Biochemist: The target is a stress-response A/B barrel domain-containing protein from Streptomyces: MIRHTVLFRFRPEVDWSDARARAAEAATAGHPDHIEEILGWEFGRNMTERPVAYDFALIGTFADRGAVDRYLVHPDHVRGVELWKEIATWVVADFAVA

The starting antibody Fv, with VH and VL each numbered sequentially, is: VH: QVQLVQSGAEVKKPGSSVKVSCKASGGTFSKAFVSWVRQAPGQGLEWMGWIVRIYDVANYAQKFQGRVIITADESSNTAYMELNSLKSEDTAVYYCAKEDLTDLDEFDQYDLNGLDIWGQGTMVTVSS VL: DIVLTQTPLSLPVSLGDQASISCRSSQSHVESDGDSDLHWYLQKPGQSPKLLIYKVSNRASGVPDRFSGSGSGTDFTLKISRVEAEDLGVYFCSQQRGPLGITFGAGTKLELK

Folding the sequences together gives this model.
């Protein structure tokens, strides 16, 4: 199985009071309803105030690399990416688990 | 260079279905978005949907949702578009066209540069 | 929903003229790399459409440098510095949202006076 880990950092003028941030969060939360490849889905807003901390974290579980690839091109995922691009940048780590 | 060769013209009655084929030859087709675009006589271009052939993932324009089925057969390098419940306003030339999947960008998205290879078109006439 | 409005719908020219075609989008869309996914296609009589310009200003392979694209936000322009007979046909702008879909403008017919 694969853990798909994403950490989002807002652009300087953006915080959770921005309606676009709440829309992006809602889109991410909705992905399991439309994307069958998602076997596990955990996410949340950062709750600590440290210089290295990001603003939002996402952990997805997928059966294999093919499932991740299908998720990446899925229209619902791409719609979420369009929302996040406006307000954030992010980093990704995908790793295998038994 | 990849070429897209489509099936021949068809004449159909209202209420029937049509299935148009689009075969790739002369190169690599495995990682591409294959779109279907139609053009009624004297009219503009209208995107109907696409499929990513290697992943068998399809998406449809809202206008055609529920009437169009886009499929692909990886073993024969052929994509298909089936349009059901035909009406006279479905009379058009139907094109398949593709754009290659590139490497992912820093947002895990493919960088898509437009439909660069087009089939010759298939005329579908719907008349009573 | 994005609507692309092309003007003019018909553009009569003489060979050697400069031509300018406008495409206006109902809403701004900028990709992650800062470019708009605004493309231009040419359809010559009896032929399939052919990609001409991609991402606003990049010429597709084999496209002469007399074709240029420009614009930003919602307003985009295709220019032909010196129209040749092979340039006659219908020009379509399009806007693509990755796998989400493609919208086409209504087309501009470039034709002889």
């Amino acid at each position: 199985m694969i853990r798909h880990t994403v950490l989002f950092r807002f652009r300087p003028e953006v915080d959770w009071s921005d309606a676009r941030a709440r829309a992006a969060e809602a889109a991410t939360a909705g992905h399991p309803d439309h994307i069958e490849e998602i076997l596990g889905w955990e996410f949340g807003r950062n709750m600590t105030e440290r210089p290295v901390a990001y603003d939002f974290a996402l952990i997805g579980t997928f059966a294999d690399r093919g499932a991740v690839d299908r998720y990446l091109v899925h229209p619902d995922h791409v719609r979420g990416v369009e929302l996040w691009k406006e307000i954030a940048t992010w980093v990704v780590a995908d790793f295998a688990v038994a | 260079q990849v070429q897209l060769v489509q099936s021949g013209a068809e004449v159909k009655k209202p209420g029937s279905s049509v299935k148009v084929s689009c075969k790739a030859s002369g190169g690599t087709f495995s990682k591409a978005f294959v779109s279907w675009v139609r053009q009624a006589p004297g009219q503009g271009l209208e995107w109907m949907g696409w499929i990513v052939r290697i992943y068998d993932v399809a998406n449809y324009a809202q206008k055609f949702q529920g009437r169009v089925i886009i499929t692909a057969d990886e073993s024969s390098n052929t994509a298909y578009m089936e349009l059901n419940s035909l009406k006279s306003e479905d009379t058009a030339v139907y094109y398949c066209a593709k754009e290659d999947l590139t490497d992912l960008d820093e947002f895990d998205q493919y960088d898509l540069n437009g439909l660069d290879i087009w089939g010759q078109g298939t005329m579908v006439t719907v008349s009573s | 929903d994005i609507v692309l409005t092309q003007t003019p719908l018909s553009l009569p020219v003489s060979l050697g003229d400069q031509a300018s075609i406008s495409c206006r989008s109902s809403q701004s869309h900028v990709e992650s790399d800062g470019d708009s996914d605004l493309h231009w296609y040419l359809q010559k009589p009896g032929q399939s459409p052919k990609l001409l310009i991609y991402k606003v200003s990049n010429r597709a392979s084999g496209v002469p440098d007399r074709f240029s694209g420009s614009g930003s936000g919602t307003d985009f322009t295709l220019k032909i510095s010196r129209v040749e007979a092979e340039d006659l046909g219908v020009y379509f702008c399009s806007q693509q949202r990755g796998p989400l879909g493609i919208t086409f403008g209504a087309g501009t017919k470039l034709e002889l006076k």

Structural biologist: Every structure and change in binding here comes from computation rather than measurement.

Biochemist: How does binding shift, if at all, with VH D108G, Q109R and Y110F plus VL R97G?

Structural biologist: It is predicted to shift downward. CDR-H3 loses an acid and a hydroxyl and gains a positive charge, while CDR-L3 loses one. Neither this design nor the start has a reliable placement on the target, so contacts can't explain the drop.

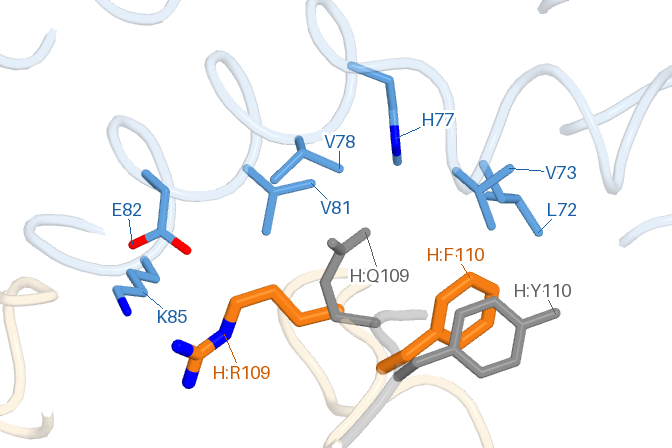
VH Q109R and Y110F near target Leu72, Val73 and Val81, with old side chains gray, new ones orange and target residues blue. The close-ups each come from a single predicted structure, whose polar contacts are dashed; the text counts only contacts that most of the models share.

Biochemist: Does VH F107P compromise binding relative to the start?

Structural biologist: Yes, the prediction is that it does. Proline removes an aromatic ring from CDR-H3 and restricts its backbone. Either could matter, but how the antibody sits remains uncertain.

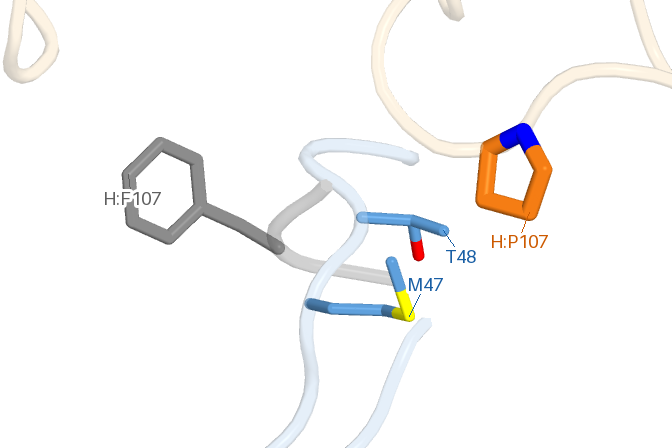
VH F107P near target Met47 and Thr48, with the old binder laid onto the new pose.

Biochemist: Is it a worse binder after VL L100D?

Structural biologist: Yes, it is expected to bind worse than the start. A hydrophobic side chain in CDR-L3 becomes a carboxylate, which is costly to bury, though there is no trustworthy interface to test that idea against.

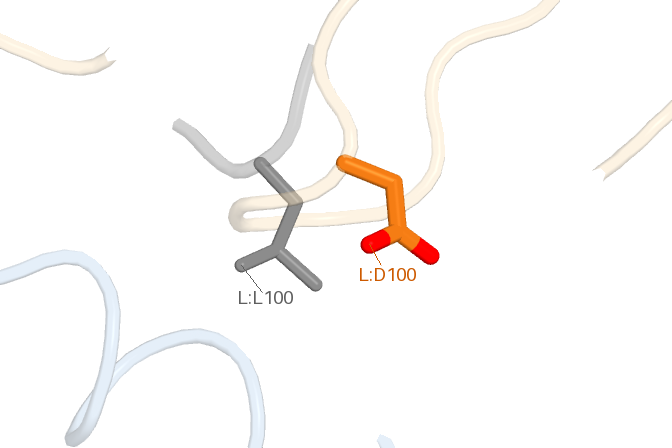
VL L100D, with the old binder laid onto the new pose and no target residue close enough to draw.

Biochemist: Where does VL L100F stand relative to the start?

Structural biologist: Behind it in predicted binding, again without a dependable pose. Phenylalanine keeps the position hydrophobic, so the two results together hint that leucine's size or shape matters too.

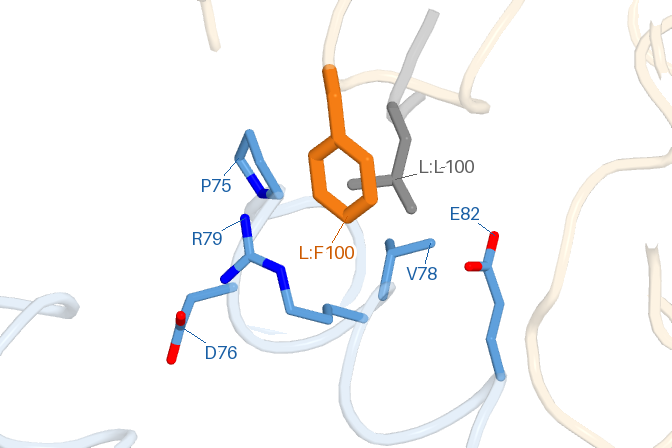
VL L100F near target Val78, Arg79 and Glu82.

Biochemist: Which way does binding move, if any, with VH V52G and D108M?

Structural biologist: Downward, as computed. CDR-H2 loses a branched side chain, and CDR-H3 trades an acid for a flexible, nonpolar one. The complex is too uncertain to blame either edit.

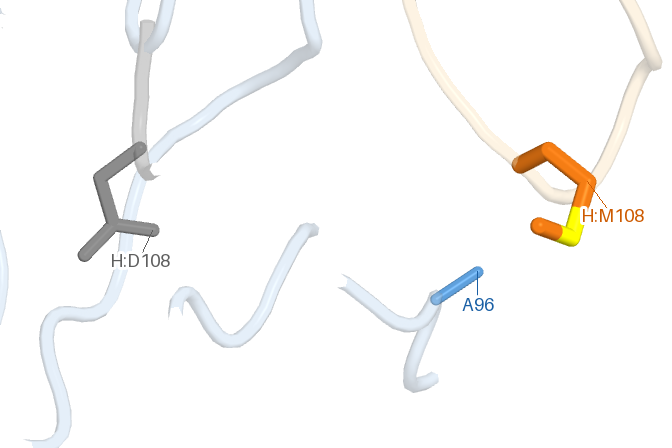
VH D108M near target Ala96, with the old binder laid onto the new pose.

Biochemist: Do VH V57D and VL R97H compromise binding?

Structural biologist: Yes, modelled binding falls below that of the start. These edits make CDR-H2 more negative and CDR-L3 less positive, but without a credible pose I can't say whether charge is the cause.

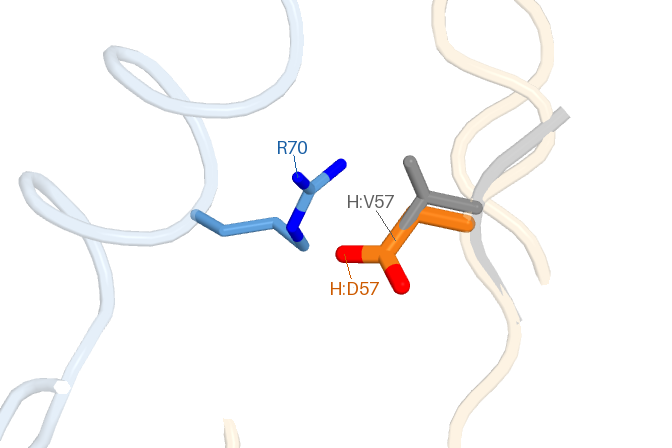
VH V57D near target Arg70, with the old binder laid onto the new pose.

Biochemist: Does it bind worse after VH N59R?

Structural biologist: Yes, it is predicted to. A small neutral amide in CDR-H2 becomes a long cation. The placement is still unresolved and offers no explanation, and the start remains the best design so far.

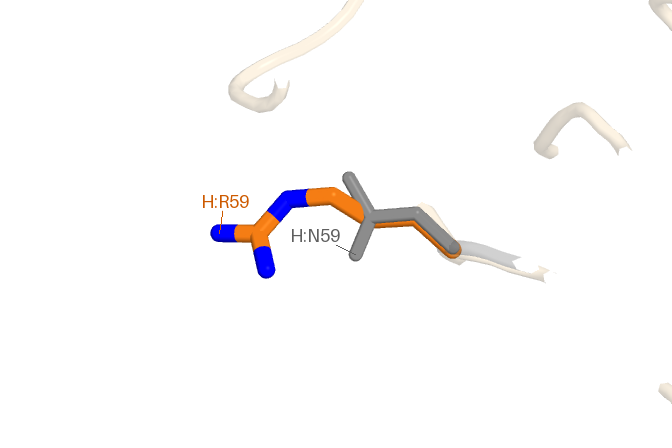
VH N59R, with the old binder laid onto the new pose and no target residue within drawing range.

Biochemist: Where does a design with VH D100E and VL H29L stand?

Structural biologist: Ahead of the start in predicted binding, so both edits carry forward. The antibody now has a well-defined placement, yet neither VH Glu100 in CDR-H3 nor VL Leu29 in CDR-L1 touches the target consistently. The longer acid or the nonpolar leucine may help shape the loops, but their effects can't be separated.

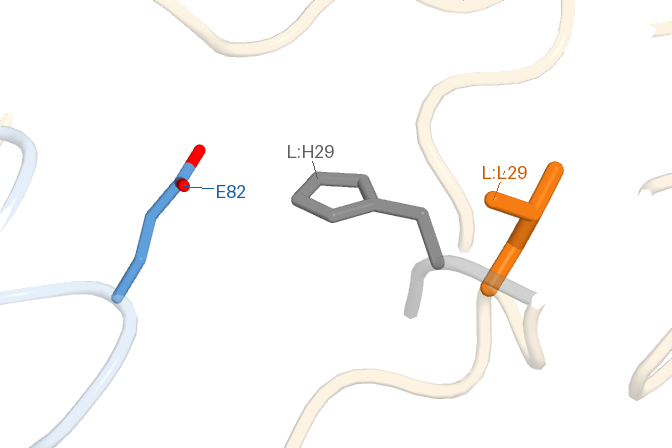
VL H29L, with target Glu82 nearby.

Biochemist: How does binding shift on adding VH D108Y and Y110P with VL E31Y and P99L?

Structural biologist: Upward in the prediction, and all four are kept. In CDR-H3, VH Asp108 rests only against target Leu72, whereas Tyr108 lies against target His4, Leu72 and Val92 and hydrogen-bonds to target Asp94. A ring tipped with a hydroxyl plausibly suits that partly hydrophobic, partly acidic patch better than a carboxylate does. VH Pro110 retains the old tyrosine's contact with target Val73.

In CDR-L1, VL Tyr31 lies against target Lys85, replacing the glutamate's salt bridge to it. In CDR-L3, VL Leu99 keeps the proline's contact with target Val78 and also reaches target Val73. Elsewhere, VH Val57 loses contact with target Arg70. Broader nonpolar packing may explain the gain, but no single edit can take the credit.

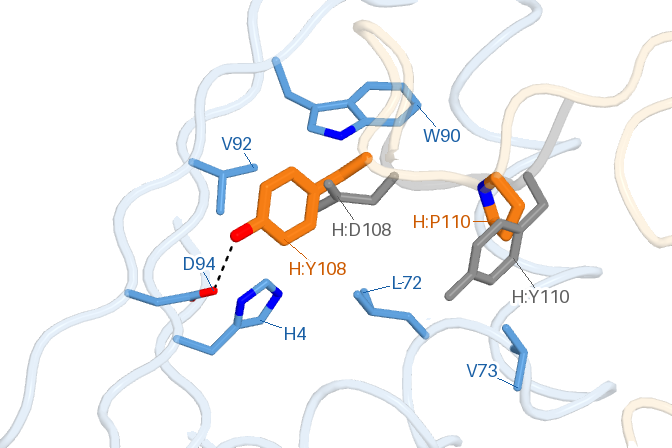
VH D108Y and Y110P among target His4, Leu72, Val73, Val92 and Asp94.

Biochemist: Does VH Y108H compromise binding relative to the best design so far?

Structural biologist: Yes, severely, according to the prediction, and the pose becomes uncertain. Histidine is shorter and more polar than tyrosine, so it probably can't cover target Leu72 and Val92 while also reaching target Asp94.

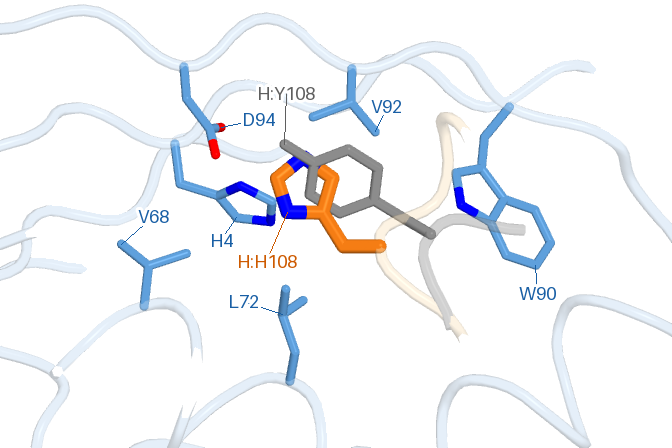
VH Y108H near target His4, Leu72, Val92 and Asp94.

Biochemist: Is the antibody a worse binder after VL R97K?

Structural biologist: No, it is expected to bind better, and the edit stays. The CDR-L3 arginine both touches target Glu82 and forms a salt bridge with it. Lysine keeps the charge and the packing but loses the bridge, so the contacts don't account for the improvement.

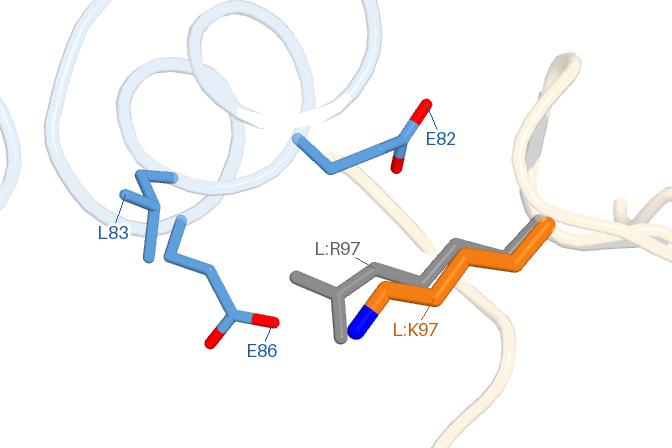
VL R97K beside target Glu82, Leu83 and Glu86.

Biochemist: Where do VL S32T and G98Y leave it, relative to the best design so far?

Structural biologist: Far behind in computed binding, with no reliable placement. Beforehand, VL Ser32 in CDR-L1 only grazes target Arg11 and Thr89, and VL Gly98 in CDR-L3 just brushes target Glu82. Added bulk might crowd the interface, or the loop might need glycine's backbone freedom; either edit could be responsible.

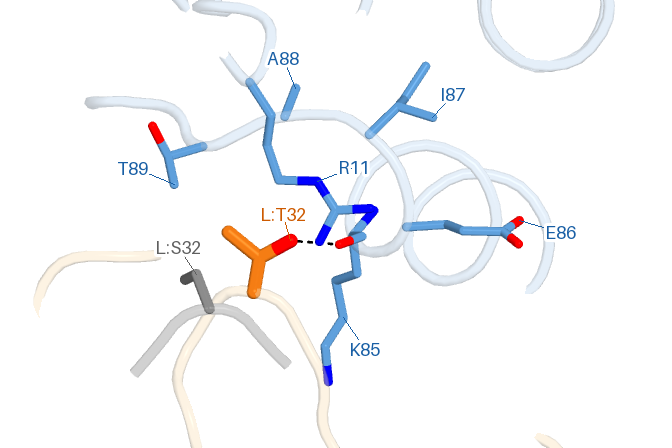
VL S32T near target Arg11, Lys85 and Thr89.

Biochemist: Can you tell me how binding shifts with VH Y108W?

Structural biologist: It is predicted to shift sharply downward, and the pose is no longer dependable. Tryptophan is aromatic but bulkier, and lacks the hydroxyl that bonds to target Asp94. Taken with the histidine result, this suggests that the site needs tyrosine's particular shape and hydrogen-bonding reach.

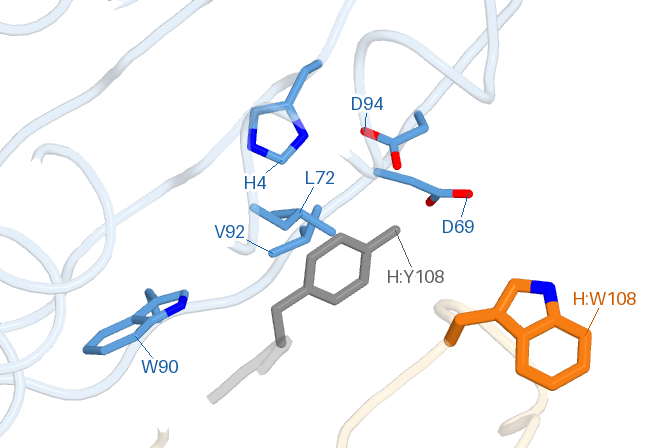
VH Y108W laid onto the earlier design's pose, near target His4, Leu72, Trp90 and Asp94.

Biochemist: Does VH Y55H compromise binding?

Structural biologist: Yes, modelled binding is far worse. In CDR-H2, VH Tyr55 sits against target Asp69 and Arg70 and hydrogen-bonds to that aspartate. With histidine, no clear pose emerges. The smaller ring may be unable to span that stretch of helix, and the tyrosine stays.

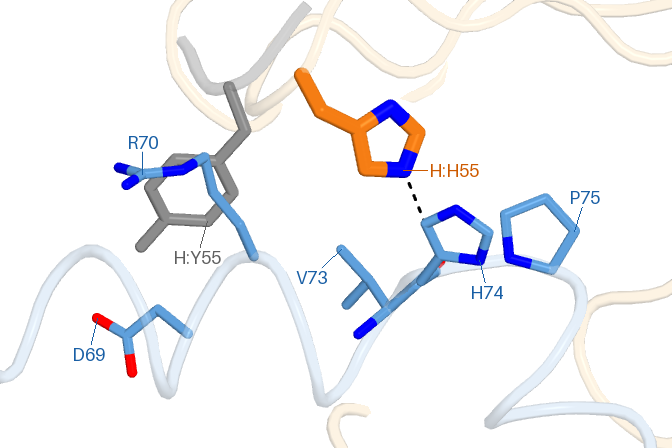
VH Y55H near target Asp69, Arg70 and Val73.

Biochemist: Does it bind worse than the best design so far after VL G101Y?

Structural biologist: No, it is predicted to bind better, so this edit carries forward. Neither glycine nor tyrosine at this CDR-L3 position holds a contact with the target, but VL Lys97 gains a salt bridge to target Glu82. The tyrosine may steady the loop in a way that positions the lysine.

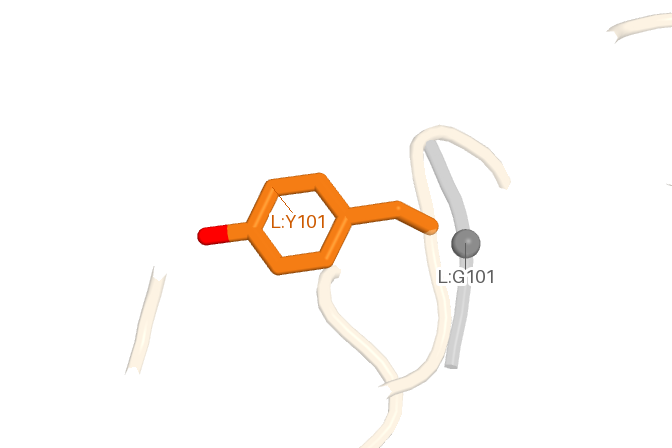
VL G101Y, with no target residue close enough to draw.

Biochemist: Where does VH F33H stand against that design?

Structural biologist: Far behind in expected binding. VH Phe33 in CDR-H1 only skims target Val73. Histidine makes no lasting contact, and VH Pro110 loses its hold on that same valine. I infer that the phenyl ring supports the neighboring hydrophobic packing in a way that a polar ring doesn't.

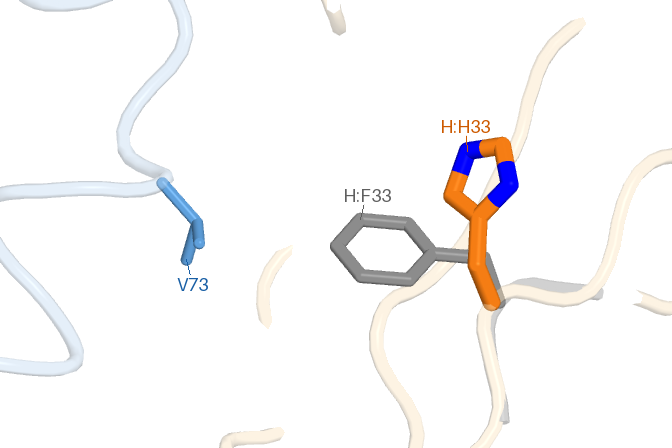
VH F33H near target Val73.

Biochemist: How does binding shift, if at all, with VL I102T?

Structural biologist: Upward, as computed, and the edit is kept. This CDR-L3 side chain becomes smaller and more polar, with no persistent target contact before or after. VH Tyr55 actually loses its hydrogen bond to target Asp69, so the contacts leave the gain unexplained.

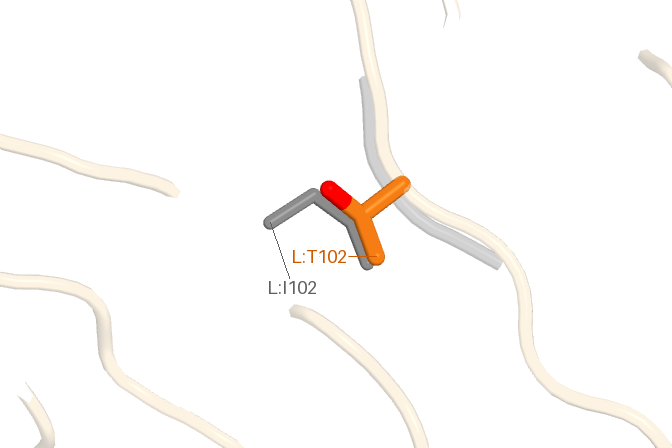
VL I102T, with no target residue within drawing range.

Biochemist: Do VH F29I and A32S compromise binding relative to the best design so far?

Structural biologist: No, together they are a predicted improvement, and both stay. CDR-H1 swaps a ring for a branched side chain and gains a hydroxyl. Neither position engages the target steadily in either design, so an effect on loop shape is only a guess.

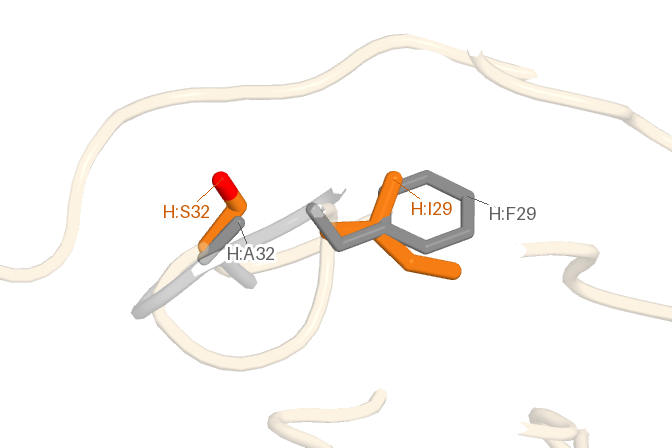
VH F29I and A32S, with no target residue near enough to show.

Biochemist: Which design is best overall?

Structural biologist: That one, which is predicted to bind far better than the start and has a confidently modelled interface. It carries VH F29I, A32S, D100E, D108Y and Y110P, with VL H29L, E31Y, R97K, P99L, G101Y and I102T.

Its sequence is: VH: QVQLVQSGAEVKKPGSSVKVSCKASGGTISKSFVSWVRQAPGQGLEWMGWIVRIYDVANYAQKFQGRVIITADESSNTAYMELNSLKSEDTAVYYCAKEELTDLDEFYQPDLNGLDIWGQGTMVTVSS VL: DIVLTQTPLSLPVSLGDQASISCRSSQSLVYSDGDSDLHWYLQKPGQSPKLLIYKVSNRASGVPDRFSGSGSGTDFTLKISRVEAEDLGVYFCSQQKGLLYTTFGAGTKLELK

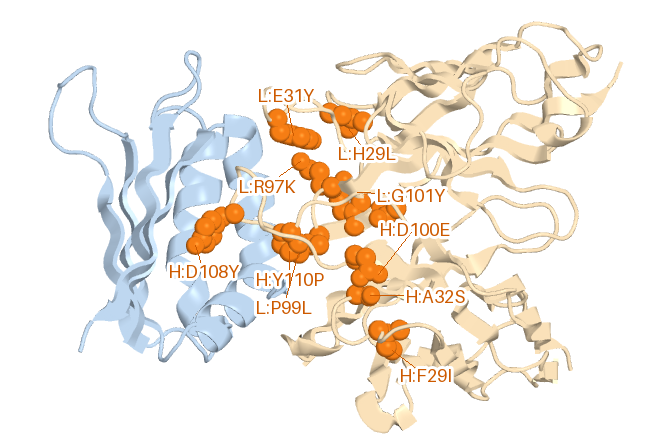
The whole final complex, with the target pale blue, the binder pale orange and side chains that differ from the start as orange spheres.

Biochemist: So what does this target want from a binder?

Structural biologist: The predictions favor hydrophobic and aromatic cover over its helices and adjoining strands, with a few well-placed polar groups. The clearest preference is for tyrosine at VH 108, lying against target His4, Leu72 and Val92 and hydrogen-bonding to target Asp94. Beside it, VH Phe107 meets target Lys85 and Trp90, with a backbone hydrogen bond to the latter. VH Gln109 hydrogen-bonds to the backbone of target Leu72 and touches target Val81.

Target Val73 is surrounded by VH Tyr55, Val57 and Pro110 and VL Leu99, while VH Asn59 touches target Pro75. VL Leu99 and Leu100 both cover target Val78. Positive charge suits the acidic patch nearby, where VL Lys97 forms salt bridges with target Glu82 and Glu86. VL Tyr31 lies along target Lys85 and makes a backbone hydrogen bond to target Arg11. Several of these positions are never edited alone, so their individual importance is less certain.

Biochemist: And what should a designer avoid?

Structural biologist: The predictions strongly disfavor histidine in place of the aromatics at VH 33, 55 and 108, tryptophan at VH 108, and the bulkier pairing of VL S32T with G98Y. On weaker evidence, from designs with uncertain poses, they also disfavor proline at VH 107, arginine at VH 59, and aspartate or phenylalanine at VL 100. They favor keeping the contacting rings and leucines while tuning the loop residues around them, since several gains come from positions that make no stable contact with the target.